# Reading the interface between a minibinder and a DUF6491 protein

The target is a DUF6491 family protein from Paraglaciecola, and the sequence used here may represent one domain of it. Its binding site combines an exposed strand edge, a neighboring helix, and a short helical turn leading into a loop.

Target sequence: MNILKVTSVSVGVLILTSCSSLGVNLPSHDELLRMETEQDGRACVRQRSIRGYGSLDDDVISISSSGKKRYYLATTFMNCNSLLTSFKAGFKGDFFEVCGGRNDKIITSDEACPIKSIFEFENREAAFAAYERVEKTRDDLRADAKKEQEEKEKTLKNSAD

The starting minibinder, 63 residues long: NGPGFPGYILHPDTEALARWARDNGVHAQIDGDYVELFAPSDVSKREARRLMERVWQWAEDNE

Folding the sequences together gives this model.
């Protein structure tokens, strides 16, 4: 009598159940910018060409340049909260450049934030369009996660009978 | 969310940039050859970003 078949089926089910319990976080700005632009994030901007910068989020800054590429987006490895409250920042790198993928840093009054990636763009319109598509993707995923949470709450409520 | 999105722009006419920013609801303070910008806190994060983009575009167009 070939009863051992039941044991194999039970193991398979447990494995599938374990894989489906992972929590979901939104993809980072860095991850989505890499996908959106198809860049490796290793662009460099000359320090003397930097004409201005601004924060787009706690892990993303914009950089305006006088060079041939007029605009850059830089991401940090982690949230750099001082980017949202600091009026001034420095850029620390080697060879008179600041590059992605090289442990270069954004220096604020309170902290040094390691740069993960720098993406280059021909102009502001291109950079803004790419960032808006990234934000749209994140908004859509956020909305999906909210719907999934609401469905889980309904399921738990129904099963409490 | 938190405060607005700060910006710091080198510009040849800091008085004109600061005036234009303020006329468009963006706080501005001159710091030498730079203008410090601060998006308003009473709008959404997305709207603040769009206001700042308009100021950056004006600055670039008027270099």
């Amino acid at each position: 009598m070939n009863i051992l078949k039941v044991t194999s089926v039970s193991v398979g089910v447990l494995i599938l159940t374990s894989c489906s319990s992972l929590g979901v976080n939104l993809p980072s700005h860095d991850e989505l910018l890499r996908m959106e632009t198809e860049q490796d994030g290793r662009a460099c901007v000359r320090q003397r060409s930097i004409r201005g910068y601004g924060s787009l989020d706690d892990d993303v800054i914009s950089i305006s340049s006088s060079g041939k590429k007029r605009y850059y987006l830089a991401t940090t490895f982690m949230n750099c909260n001082s980017l949202l409250t600091s009026f001034k920042a420095g850029f620390k790198g080697d060879f008179f450049e600041v590059c992605g993928g090289r442990n270069d840093k954004i220096i604020t009054s309170d902290e040094a934030c390691p740069i993960k990636s720098i993406f280059e763009f021909e102009n502001r319109e291109a950079a803004f369009a790419a960032y808006e598509r990234v934000e749209k993707t994140r908004d859509d995923l956020r909305a999906d996660a909210k719907k999934e949470q609401e469905e889980k709450e309904k399921t738990l409520k129904n099963s409490a009978d | 969310n938190g405060p607005g999105f700060p910006g710091y722009i080198l510009h040849p006419d800091t008085e004109a940039l600061a005036r234009w920013a303020r006329d468009n609801g963006v706080h501005a303070q001159i710091d030498g050859d730079y203008v410090e910008l601060f998006a308003p806190s009473d709008v959404s994060k997305r709207e603040a970003r769009r206001l700042m983009e308009r100021v950056w575009q004006w600055a670039e167009d008027n270099e």

In the starting complex, binder Pro6, Tyr8 and Leu10 form backbone hydrogen bonds with Ser55, Tyr53 and Arg51 of the target strand. The binder's second helix lies against that strand and the target helix bearing Arg124 and Phe128, while its sheet meets target loop residues Phe87 and Lys88.

All structures and changes in binding described here are computed predictions, not measurements. Each variant is compared with the parent, meaning the best design up to that point, and every replacement is in the binder.

## p.Leu37Ala/p.Glu53Asn

Predicted binding strength for the p.Leu37Ala/p.Glu53Asn variant is far higher than for the starting design. Binder position 37, in the third strand, only grazes target Phe87 with either side chain. In the second helix, binder Glu53 rests against target Arg124 and Phe128 and forms a salt bridge with the arginine. Asn53 keeps the Phe128 contact and hydrogen-bonds to Arg124 instead.

A short, neutral amide may suit this spot, or the alanine may alter how the binder's own fold settles. Because the replacements arrive together, neither can take the credit. Both are carried forward.

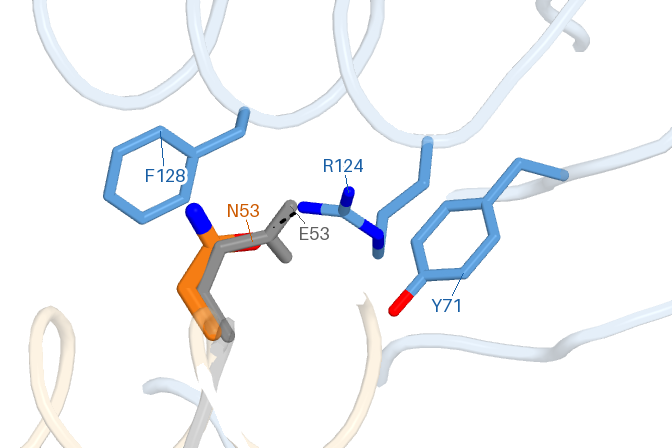
Close-up of p.Glu53Asn, with the old side chain in gray, the new one in orange, and target Tyr71, Arg124 and Phe128 in blue. In every panel, a dashed line is a polar contact in that particular model; a bond that most other predictions lack is treated as absent in the text.

## p.Glu60Phe

Relative to the parent, p.Glu60Phe is predicted to strongly disfavor complex formation. Binder Glu60, near the end of the second helix, leans on target Arg124 and pairs with its positive charge. Phenylalanine is bulkier and cannot form that salt bridge, which may explain the loss. The variant cannot be placed reliably on the target, however, so its contacts are unknown. Glu60 stays.

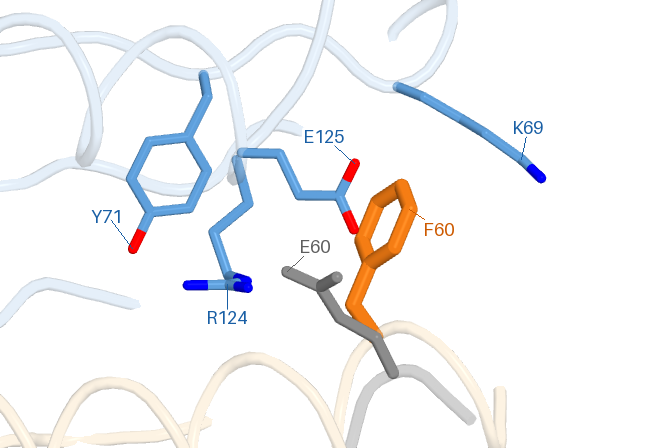
The p.Glu60Phe replacement beside target Lys69, Tyr71, Arg124 and Glu125.

## p.Asn53Asp

Should the binder carry p.Asn53Asp, its affinity is expected to fall. Aspartate has nearly the shape of asparagine but is negatively charged. It keeps the contact with target Phe128 and turns the hydrogen bond to target Arg124 into a salt bridge, while binder Pro6 gains contact with target Ser55.

These contacts do not explain the decline. One possibility is that stripping water from a carboxylate beside an aromatic ring costs more than the ion pair returns. The parent keeps Asn53.

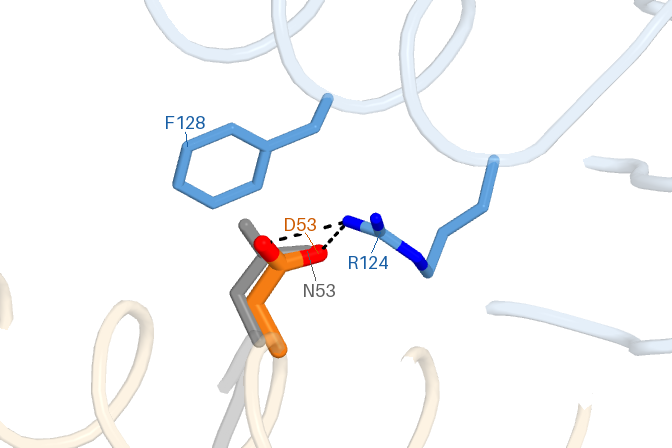
The p.Asn53Asp replacement with target Arg124 and Phe128.

## p.Phe5Trp/p.Asn53Met

The binder receives p.Phe5Trp/p.Asn53Met, and the computed outcome for binding is a steep decline. In the N-terminal loop, binder Phe5 lies against target Ser55 and Leu56, and the larger tryptophan also reaches target Asp57 and Leu84. Binder Met53 touches target Leu56 and Phe128 but gives up the hydrogen bond to target Arg124.

Elsewhere, binder Arg49 loses its salt bridge with target Glu132, and binder Trp56 loses contact with Arg124. These losses may outweigh the added packing, though the blame cannot be divided between the replacements. Neither is kept.

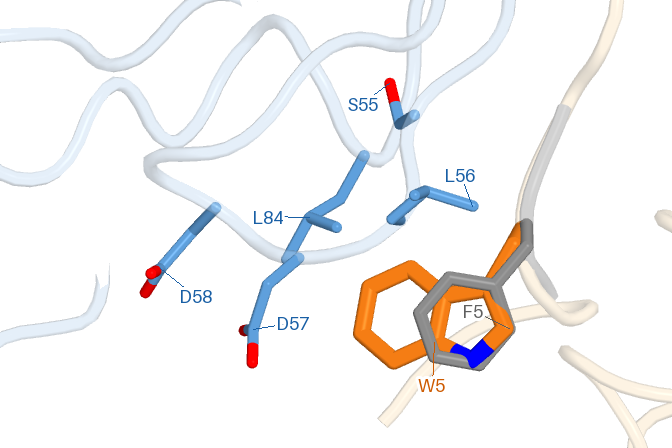
The p.Phe5Trp replacement among target Ser55, Leu56, Asp57, Asp58 and Leu84.

## p.Asn53Thr

With p.Asn53Thr in place, the binder is predicted to bind far worse. The parent's Asn53 hydrogen-bonds to target Arg124 and touches target Phe128, but the modelled arrangement with threonine is too uncertain to compare. Threonine branches close to the backbone, which is often awkward in a helix, and its hydroxyl has less reach than an amide. Either feature could contribute, and the replacement is dropped.

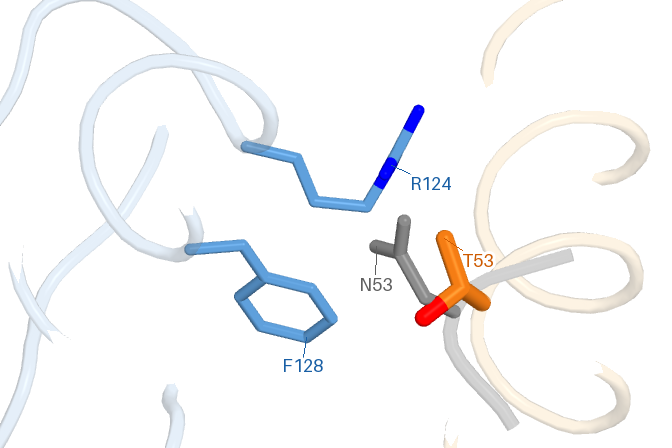
The p.Asn53Thr replacement near target Arg124 and Phe128.

## p.Phe5Leu

Modelled binding strength for the p.Phe5Leu variant is far higher than for the parent. Where the binder's phenylalanine meets target Ser55 and Leu56, leucine settles against Leu56 alone. The gain is not evident from the contacts, but a smaller aliphatic side chain may fit this patch more comfortably than a rigid ring. This variant becomes the parent.

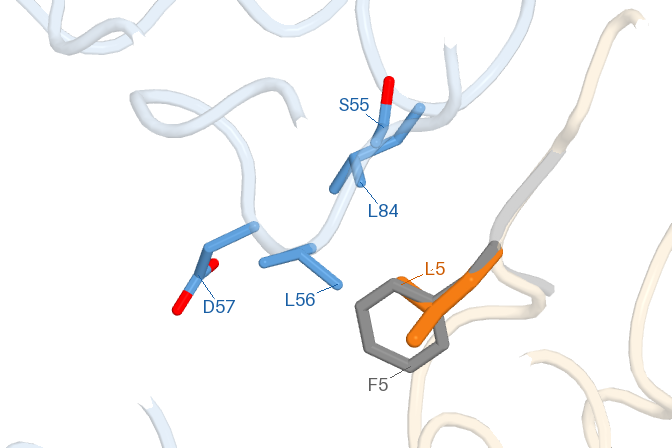
The p.Phe5Leu replacement with target Ser55, Leu56, Asp57 and Leu84.

## p.Glu60Lys

Relative to the parent, p.Glu60Lys is computed to make complex formation much less favorable. The salt bridge from binder Glu60 to target Arg124 disappears, and the lysine only brushes target Tyr71. Binder Gln57 also loses its hydrogen bond and packing with Arg124, although binder Arg46 gains a salt bridge with target Glu132.

Since phenylalanine also fares badly here, the likely common cause is removal of a negative partner for Arg124. Lysine may add charge repulsion. Glu60 is retained.

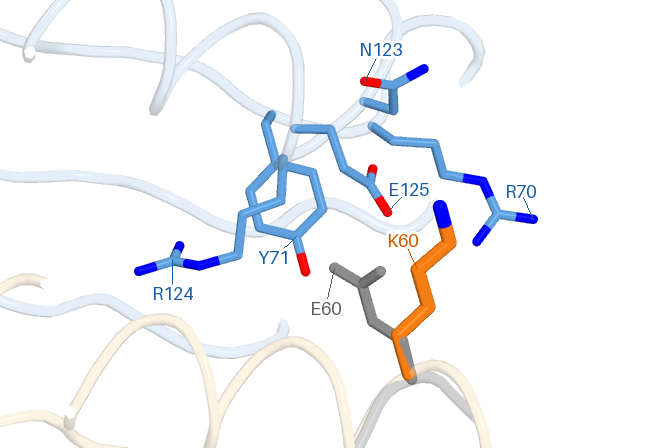
The p.Glu60Lys replacement among target Arg70, Tyr71, Asn123, Arg124 and Glu125.

## p.Pro6Leu

Should the binder carry p.Pro6Leu, its predicted affinity holds about steady. Binder Pro6, just before the first strand, makes a backbone hydrogen bond with target Ser55 and nestles against that residue and target Leu84, Ser86 and Phe87. Leucine merely skims target Gly54.

The loop appears to shift. Binder Leu5 leaves target Leu56, takes over the backbone bond to Ser55, and meets target Tyr53 and Gly54, while binder Pro3 loses target Leu84. This rearrangement may compensate for the missing proline contacts. With no clear gain, Pro6 stays.

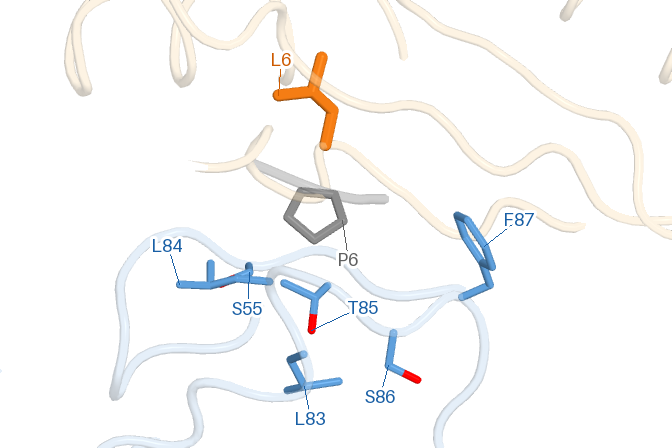
The p.Pro6Leu replacement beside target Ser55, Leu84, Ser86 and Phe87.

## p.Glu63Asp

The binder receives p.Glu63Asp, and the predicted outcome for binding is essentially no change. This C-terminal residue forms a salt bridge with target Arg51 as either glutamate or aspartate. A chain end probably has enough freedom to accommodate the shorter side chain. The parent is unchanged.

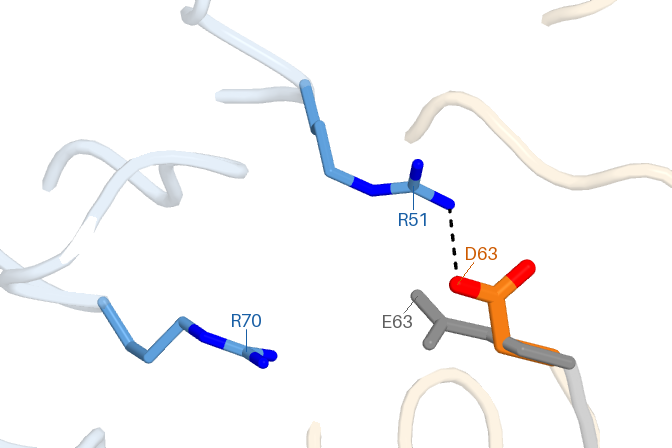
The p.Glu63Asp replacement with target Arg51 and Arg70.

## p.Asn53Tyr

With p.Asn53Tyr in place, the binder is expected to bind about as well as the parent. The hydrogen bond to target Arg124 is lost, but the new ring lies against both Arg124 and target Phe128. Aromatic rings pair well with arginine and with other rings, so this packing may substitute for the polar contact. The hydrogen bond itself therefore seems dispensable, although Asn53 remains in the parent.

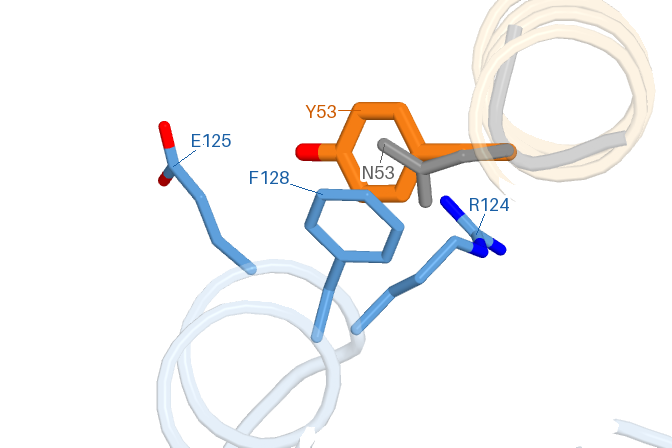
The p.Asn53Tyr replacement near target Arg124, Glu125 and Phe128.

## p.Pro6Val

Computed binding strength for the p.Pro6Val variant is lower than for the parent. Like leucine, valine gives up the proline's contacts and only grazes target Gly54. Binder Leu5 again moves from target Leu56 to target Tyr53 and the Ser55 backbone, and binder Pro3 loses target Leu84. This time binder Met52, rather than Leu5, gains contact with Gly54.

Such similar contacts do not clearly explain why valine fares worse than leucine, though its branching near the backbone may restrict the loop. Pro6 is kept.

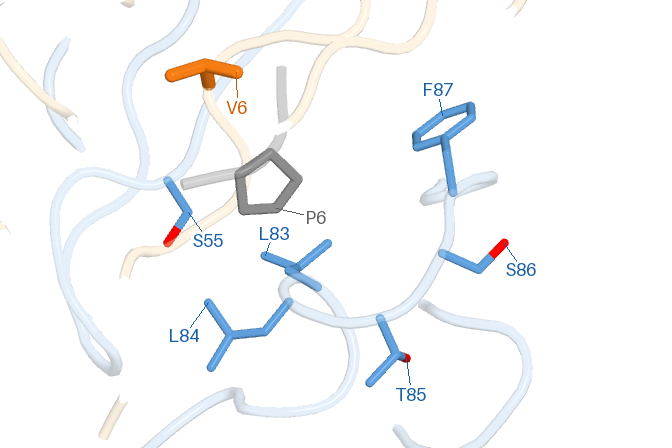
The p.Pro6Val replacement beside target Ser55, Leu84, Ser86 and Phe87.

## p.Gly7Leu

Relative to the parent, p.Gly7Leu is predicted to leave complex formation largely unaffected. At this position in the binder's first strand, both residues make only glancing contact with target Tyr53, Gly54 and Phe87. Binder Trp56 gains contact with target Tyr71, while binder Tyr8 loses Phe87. The added side chain apparently finds little to hold, and it is not adopted.

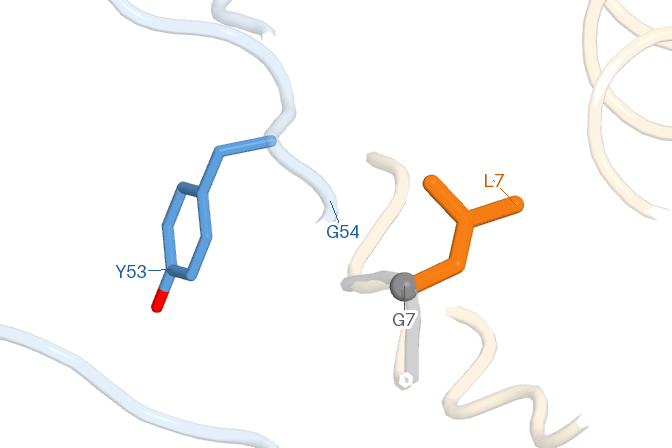
The p.Gly7Leu replacement with target Tyr53 and Gly54.

## p.Arg50Asn

Should the binder carry p.Arg50Asn, its affinity is expected to stay about the same. Position 50 lies in the binder's second helix, but neither side chain does more than skim target Phe128. That peripheral placement may explain why losing length and charge matters so little. Arg50 stays.

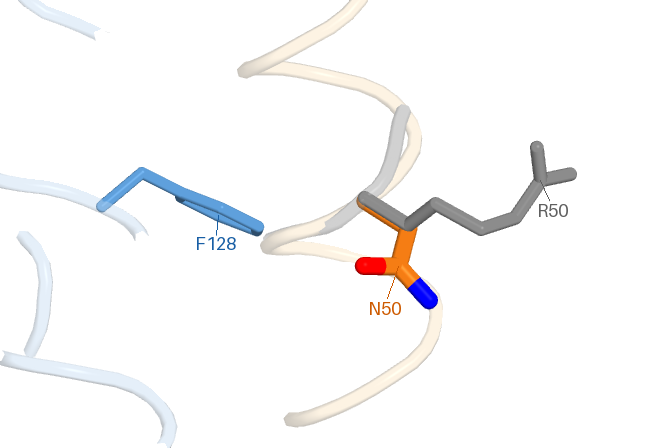
The p.Arg50Asn replacement near target Phe128.

## p.Leu10Glu

The binder receives p.Leu10Glu, and modelled binding shows no appreciable change. Glutamate preserves this first-strand position's backbone hydrogen bond and packing with target Arg51, and adds a salt bridge to it. Binder Leu5 also picks up target Ser55. The new ion pair may add little because water competes for the charges, or because binder Glu63 already pairs with Arg51. Leu10 is retained.

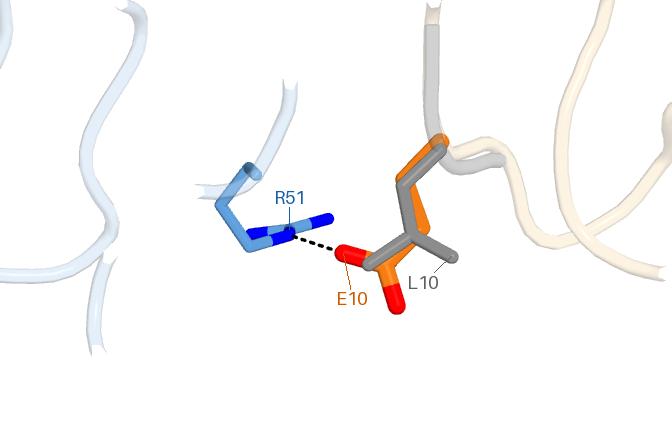
The p.Leu10Glu replacement beside target Arg51.

## p.Phe38Ser

With p.Phe38Ser in place, the binder is predicted to bind the target better. Position 38, in the binder's third strand, touches target Phe87 before and after, so the contacts offer no direct explanation. The small, polar serine may leave more room for the target loop than a bulky ring does. This replacement joins the parent.

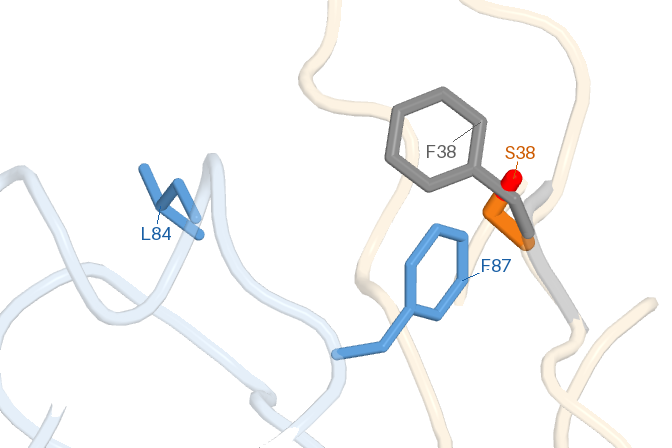
The p.Phe38Ser replacement with target Leu84 and Phe87.

## p.Leu5Arg

Predicted binding strength for the p.Leu5Arg variant is far lower than for the parent. Binder Leu5 rests against target Ser55 and Leu56. Arginine keeps the Leu56 contact and hydrogen-bonds to that residue's backbone, but no longer touches Ser55. Placing a long, charged side chain against a nonpolar one probably costs more than the new bond supplies. Leu5 stays.

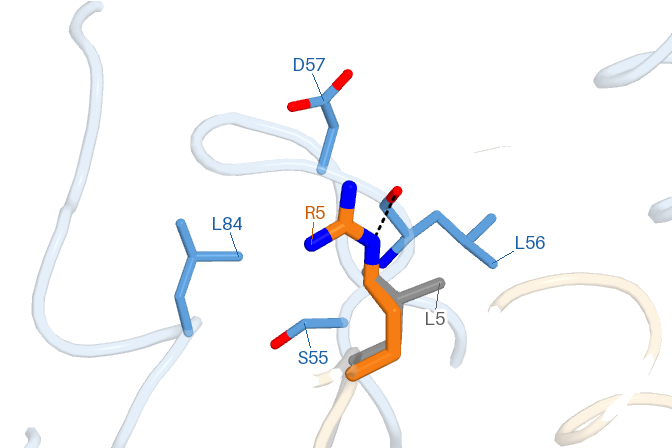
The p.Leu5Arg replacement among target Ser55, Leu56, Asp57 and Leu84.

## The resulting design

The best design of the series carries p.Phe5Leu/p.Leu37Ala/p.Phe38Ser/p.Glu53Asn. It is predicted to bind far better than the starting design, and its interface is modelled with confidence.

Final sequence: NGPGLPGYILHPDTEALARWARDNGVHAQIDGDYVEASAPSDVSKREARRLMNRVWQWAEDNE

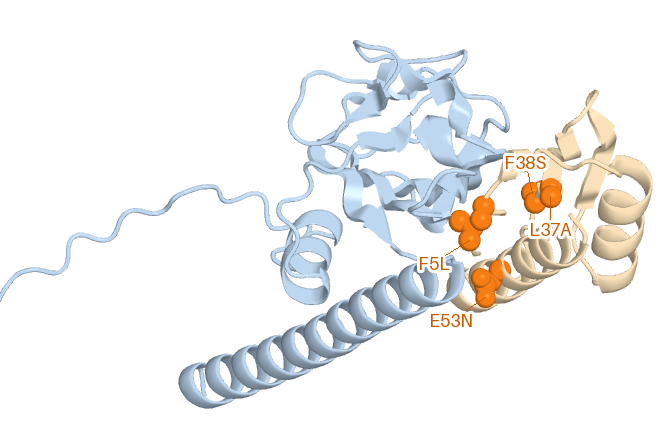
The whole final complex, with the target in pale blue, the binder in pale orange, and the side chains that differ from the start as orange spheres.

## What this target wants from a binder

The predictions favor a binder that pairs its backbone with the target strand through positions 6, 8 and 10, and surrounds target Arg124 with Asn53, Trp56, Gln57 and Glu60. Further salt bridges join binder Asp31 to target Lys88, binder Lys45 to target Asp57, and binder Arg49 to target Glu132 and Glu135, although no variant tests these directly.

In the binder's second helix, they favor glutamate at position 60 over phenylalanine or lysine, and asparagine or tyrosine at 53 over aspartate or threonine. In the N-terminal loop, they favor a medium-sized aliphatic residue, leucine, at 5 over phenylalanine or arginine, and proline or leucine at 6 over valine. Facing target Phe87, a small serine at binder position 38 is preferred to phenylalanine. Binder Ala37 is never tested alone, and Trp5 and Met53 are disfavored as a pair.

Binder positions 7, 10, 50 and 63 tolerate the replacements tried without predicted benefit. Avoid judging a replacement by an added salt bridge or hydrogen bond alone, since at this site the predictions seem to favor side chains whose size and charge suit their immediate surroundings.